The surface that this nanobody covered on acylphosphatase from Planctomycetia combined the edge of a beta sheet with the helix beside it. It offered exposed backbone, a hydrophobic patch and a rim of charged side chains. All structures and binding outcomes here were computed, and none was measured.

Target sequence: MAASSDGRGPRVDDRSRRVVVTYRGHVQGVGFRATAVHCARGLAVDGFVQNLPNGDVRMDVQGPRGDVDELMRRIGMEMSGRIDDTLVDPRDAMPPRNGFRIRY

Starting binder: QVQLVESGGGLVQPGGSLRLSCAASGFESAGFVPAAMGWFRQAPGQGLEAVAAIDVIVGKTYYADSVKGRFTISRDNSKNTLYLQMNSLRAEDTAVYYCAASSIVSRRSLFAMDYWGQGTLVTVSS

Numbering runs sequentially along each chain and follows no antibody scheme. Edited residues always belong to the binder, and the residues they touch belong to the target. At the start, the binder's CDR3 paired with the target strand from Asp84 to Val88, CDR2 rested against the helix, and CDR1 reached the target's Arg17, Arg65 and Pro90. Each round altered the incumbent, the best design so far, and was judged against it.

Round 1 changed isoleucine 104 to arginine in CDR3, where the isoleucine had rested on Leu87. The edit was flagged as probably binding tighter than the incumbent in the prediction, and it was kept. The arginine formed a salt bridge with Asp85, suggesting that a positive charge suited this acidic stretch of strand.

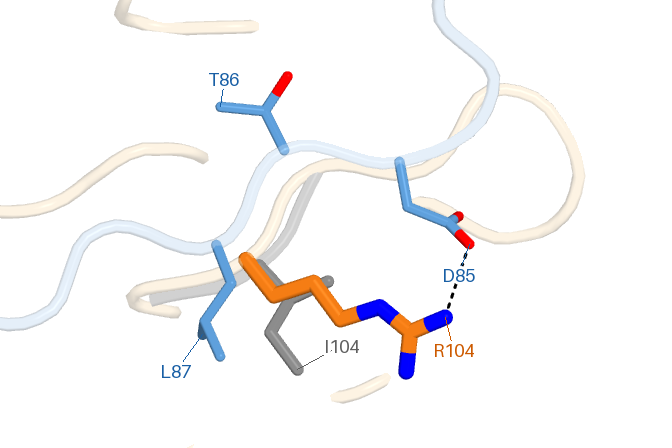
Isoleucine 104 to arginine near Asp85 and Leu87, with the old side chain gray, the new one orange and the target's residues blue. Here and below, any dashes link polar atoms that lie close in one sampled model; the text counts only contacts that most of the models share.

Round 2 changed glycine 31 to serine and valine 33 to alanine in CDR1. The glycine had grazed Pro90, while the valine lay against Arg17, Val88 and Pro90. Were the binder to take on both, the predicted result would be essentially no change in binding, so the incumbent stayed. The serine brushed Arg17 and the alanine made no lasting contact, which implied that the valine's packing had been worth little.

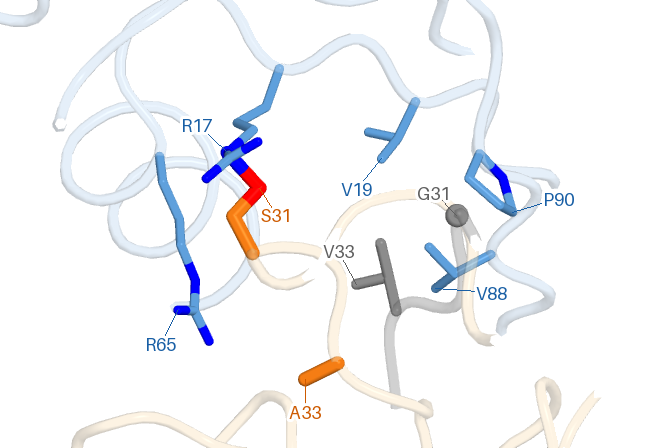
Glycine 31 to serine and valine 33 to alanine, near the target's Arg17, Val88 and Pro90.

Round 3 changed isoleucine 57 to arginine in CDR2 and valine 105 to serine in CDR3. The isoleucine had touched Met72 and Thr86, and the valine's backbone had hydrogen-bonded to that of Thr86. The pair gave a far poorer predicted binder and was dropped. No reliable pose emerged. A charge forced against methionine, or the loss of a strand-favoring valine, could have been responsible.

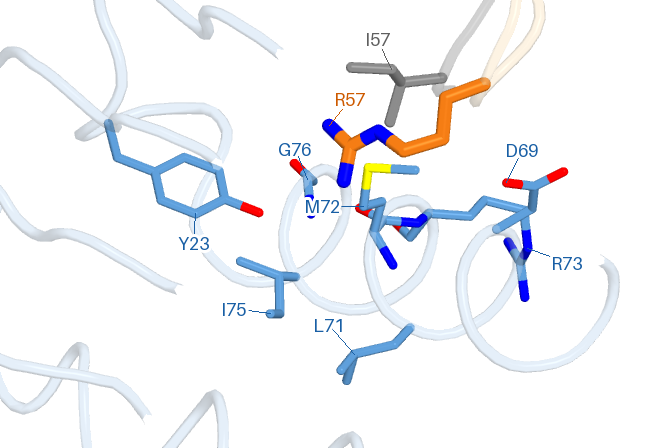
Isoleucine 57 to arginine, laid onto the earlier design's pose near the target's Asp69, Met72 and Arg73.

Round 4 changed valine 58 to glutamine in CDR2 and arginine 104 to valine. Val58 had covered Gly76 and Met77 on the target's helix, and Arg104 had paired with Asp85. The prediction flagged these edits as probably far looser than the incumbent, and neither was kept. The variant could not be placed with confidence. A polar amide may have suited the hydrophobic helix face poorly, but its effect could not be separated from the lost charge.

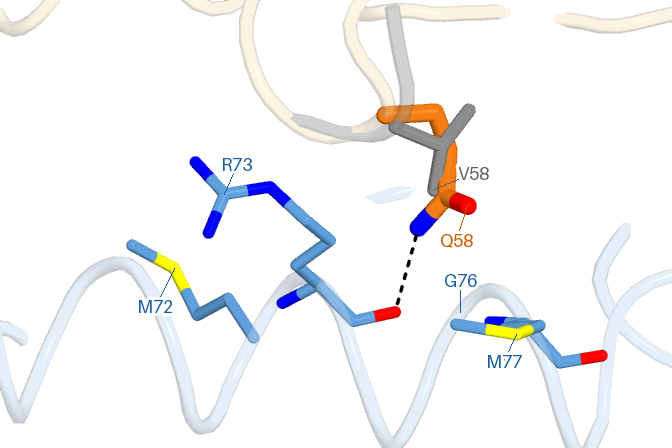
Valine 58 to glutamine, near the target's Gly76 and Met77.

Round 5 changed phenylalanine 32 to isoleucine and valine 33 to tyrosine. The phenylalanine had only skimmed Pro90, while the valine met Arg17, Val88 and Pro90. With both edits, the expected result was an improvement in binding, and this became the incumbent. The isoleucine remained peripheral. The tyrosine kept the valine's partners, reached Met72 and hydrogen-bonded to Asp69. Fuller coverage of the hydrophobic patch was a plausible reason, although the edits were not tested apart.

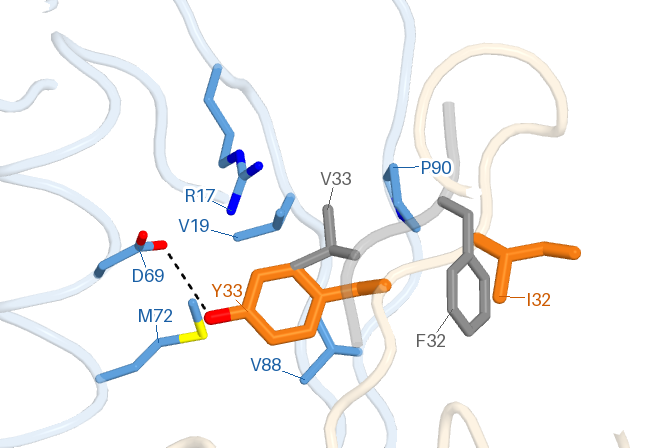
Phenylalanine 32 to isoleucine and valine 33 to tyrosine, near the target's Asp69, Met72 and Pro90.

Round 6 changed tyrosine 33 to valine and arginine 107 to asparagine. The tyrosine had spanned that patch, and the CDR3 arginine had held Asp84 through packing, a backbone hydrogen bond and a salt bridge. This was modelled as a much poorer binder and set aside. The valine touched only Arg17 and Val88. The asparagine stayed on Asp84 and bonded to the backbone of Ile83, but formed no salt bridge. Both the smaller footprint and the missing charge may have mattered.

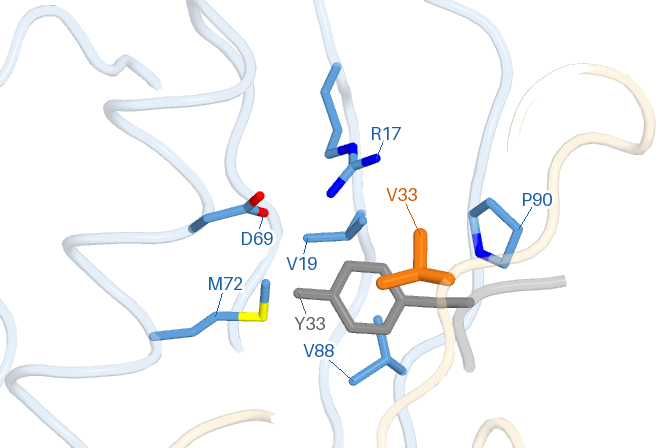
Tyrosine 33 to valine, near the target's Arg17, Met72 and Val88.

Round 7 changed arginine 104 to tyrosine. In the incumbent's model, the arginine now lay against Leu87 without its earlier salt bridge. The edit was flagged as probably looser in predicted binding and was not kept. The tyrosine touched Leu87 and Asp85 and hydrogen-bonded to the latter, so contacts alone did not explain the loss. A positive charge near the acidic strand may have helped even without a fixed partner.

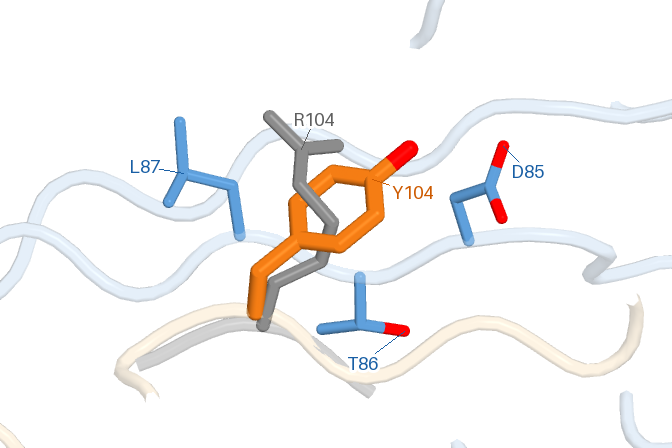
Arginine 104 to tyrosine, near the target's Asp85 and Leu87.

Round 8 changed isoleucine 57 to tyrosine and arginine 107 to tyrosine. The isoleucine had sat against Met72 and Thr86, and the arginine against Asp84. Were the binder to adopt both, the computed result would be a large loss of binding, so neither went forward. With no dependable pose, crowding at the helix and the loss of a salt bridge remained only possible explanations.

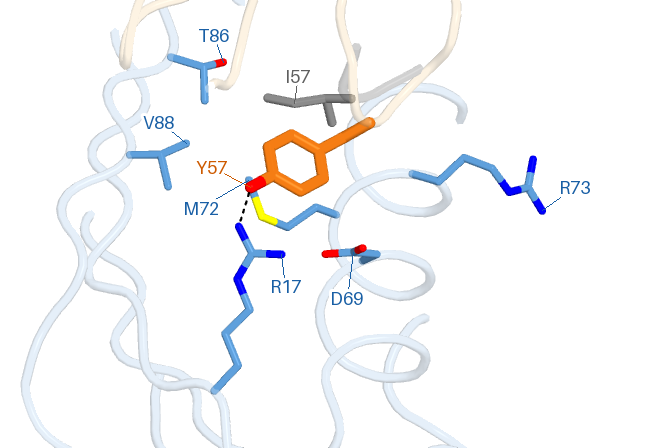
Isoleucine 57 to tyrosine, near the target's Met72 and Thr86.

Round 9 changed arginine 104 to leucine and serine 106 to histidine. The arginine had leaned on Leu87, and the serine had hydrogen-bonded to Asp85. The prediction was a poorer binder than the incumbent, which stayed. Both contacts survived, and the binder's Arg107 gained packing against the target's Ile83. Losing the charge at 104 again fitted the result, though the bulkier histidine could have contributed.

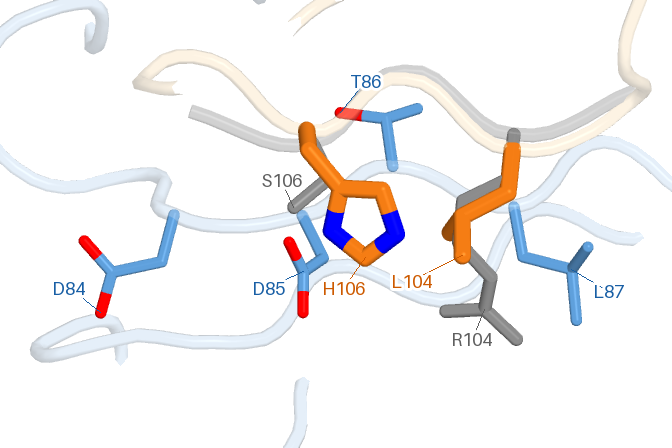
Arginine 104 to leucine and serine 106 to histidine, near the target's Asp85 and Leu87.

Round 10 changed tyrosine 33 to phenylalanine, removing the hydroxyl that had bonded to Asp69. Predicted binding was probably indistinguishable from the incumbent's, and tyrosine was retained. The phenylalanine still met Arg17, Met72, Val88 and Pro90. The ring therefore seemed to matter more than the hydrogen bond, perhaps because a surface hydrogen bond largely replaces one made with water.

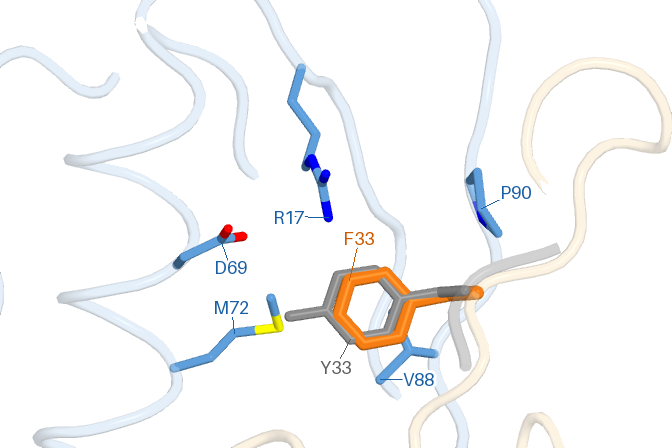
Tyrosine 33 to phenylalanine, near the target's Asp69, Met72 and Val88.

Round 11 changed serine 103 to asparagine, where the CDR3 backbone had hydrogen-bonded to that of Val88. Were the binder to take this on, no real change in binding would be expected, and serine stayed. The asparagine made the same bond, which presumably depended little on the side chain.

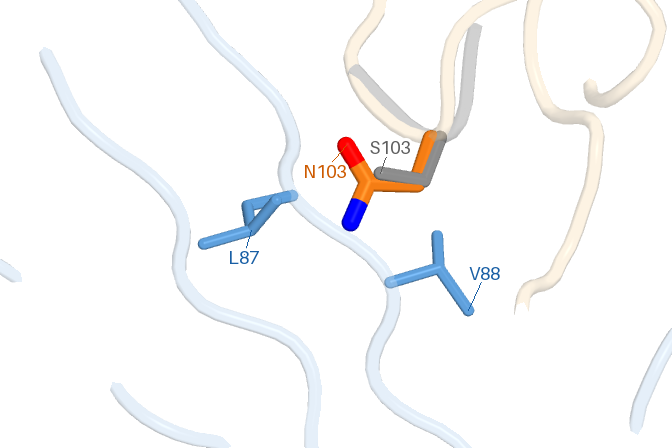
Serine 103 to asparagine, near the target's Leu87 and Val88.

Round 12 changed isoleucine 57 to tryptophan, at the contact with Met72 and Thr86. This made a far poorer binder in the prediction and was discarded. No trustworthy pose was found. Here the position was tested alone, and the result, in line with the arginine and tyrosine variants, suggested too little room between helix and strand for a large side chain.

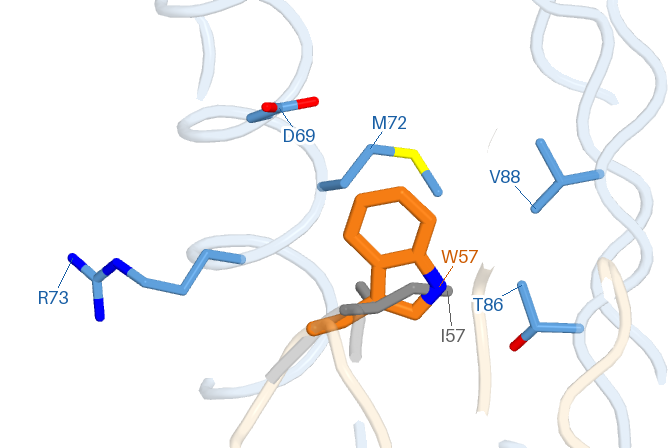
Isoleucine 57 to tryptophan, near the target's Met72 and Thr86.

Round 13 changed alanine 35 to methionine in CDR1, where the alanine had just reached Val88. The model flagged it as probably far looser than the incumbent, and alanine remained. The methionine pressed against Thr86 and Val88, but the binder's Tyr33 lost Pro90, its Ile57 lost Thr86, and its Ser103 lost the backbone bond to Val88. The added bulk apparently wedged the surfaces apart.

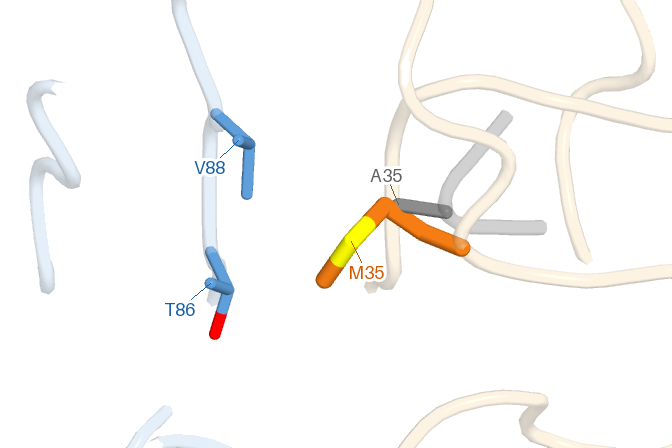
Alanine 35 to methionine, near the target's Thr86 and Val88.

Round 14 changed glutamate 28 to aspartate in CDR1. In the incumbent, the glutamate had formed salt bridges with Arg15 and Arg65. The computed result was no appreciable change in binding, so glutamate stayed. The shorter aspartate paired only with Arg65, suggesting that the bridge to Arg15 added little.

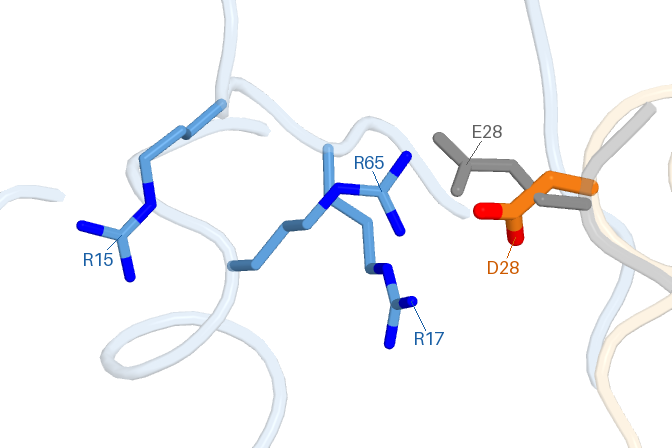
Glutamate 28 to aspartate, near the target's Arg15 and Arg65.

Round 15 changed alanine 35 to tyrosine and arginine 107 to lysine. The alanine had grazed Val88, and the arginine had held Asp84. Together they gave a much poorer predicted binder and were dropped. The lysine preserved the arginine's contacts, including the salt bridge. The new tyrosine bonded to Arg17 and lay on Met72 and Val88, while the binder's Tyr33 lost Asp69, Met72 and Val88. Competition between the rings was the likelier cause, though neither edit was isolated.

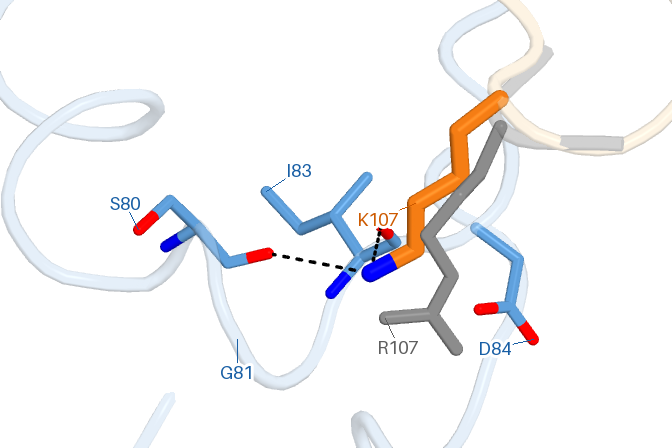
Arginine 107 to lysine, near the target's Ile83 and Asp84.

Round 16 changed serine 109 to asparagine and leucine 110 to proline, at CDR3 positions without persistent target contact. The pair was flagged as probably tighter than the incumbent in predicted binding and was carried forward. Neither new residue settled against the target, so contacts did not explain the gain. Proline restricts the backbone and might have steadied the loop.

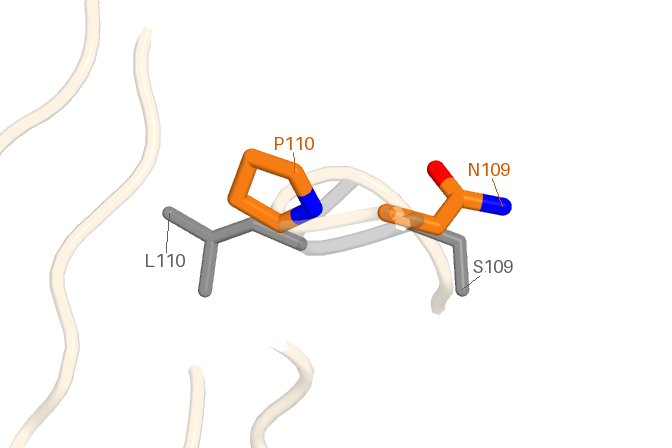
Serine 109 to asparagine and leucine 110 to proline, with no target residue close enough to be drawn.

Round 17 changed glycine 31 to arginine and serine 103 to asparagine. The glycine had brushed Asp89 and Pro90, and the serine had paired with the backbone of Val88. Were the binder to take on both, predicted binding would be about the same, so the incumbent stood. The asparagine kept the backbone bond, and the arginine gained a salt bridge with Asp92 that was perhaps too exposed to add much.

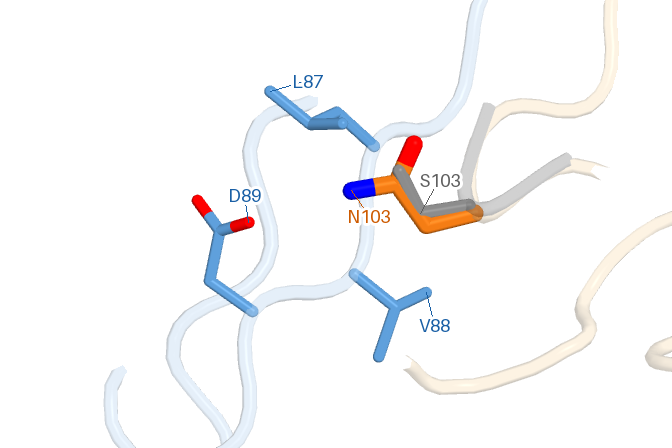
Serine 103 to asparagine, near the target's Leu87, Val88 and Asp89.

The best design overall came from round 16 and was predicted to bind far better than the start, with a confidently modelled interface. Its retained edits gave it Ile32, Tyr33, Arg104, Asn109 and Pro110.

Final binder: QVQLVESGGGLVQPGGSLRLSCAASGFESAGIYPAAMGWFRQAPGQGLEAVAAIDVIVGKTYYADSVKGRFTISRDNSKNTLYLQMNSLRAEDTAVYYCAASSRVSRRNPFAMDYWGQGTLVTVSS

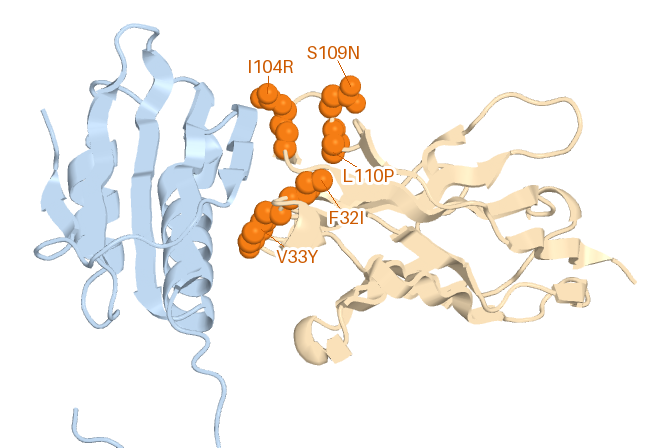
The whole final complex, with the target pale blue, the binder pale orange and the side chains that differ from the start as orange spheres.

Against this target, the predictions favored a binder whose backbone at 103 and 105 paired with the target's Val88 and Thr86, with either serine or asparagine at 103. Further along CDR3, they favored serine at 106 beside the target's Asp85 and a positive side chain at 107 beside its Asp84, although those positions were only edited in combination. Arginine was the best residue tried at 104, but its role was uncertain, since it ended up near the target's like-charged Arg24. Asparagine and proline at 109 and 110 helped as a pair without steady contact.

Elsewhere on the binder, the predictions favored an aromatic ring at 33 over the target's Met72, Val88 and Pro90, and compact hydrophobic residues at 57 and 58 against the helix. Either acidic residue served at 28, facing the target's Arg65. The changes they most clearly disfavored were bulk at 35 or 57 and removal of the positive charge at 104.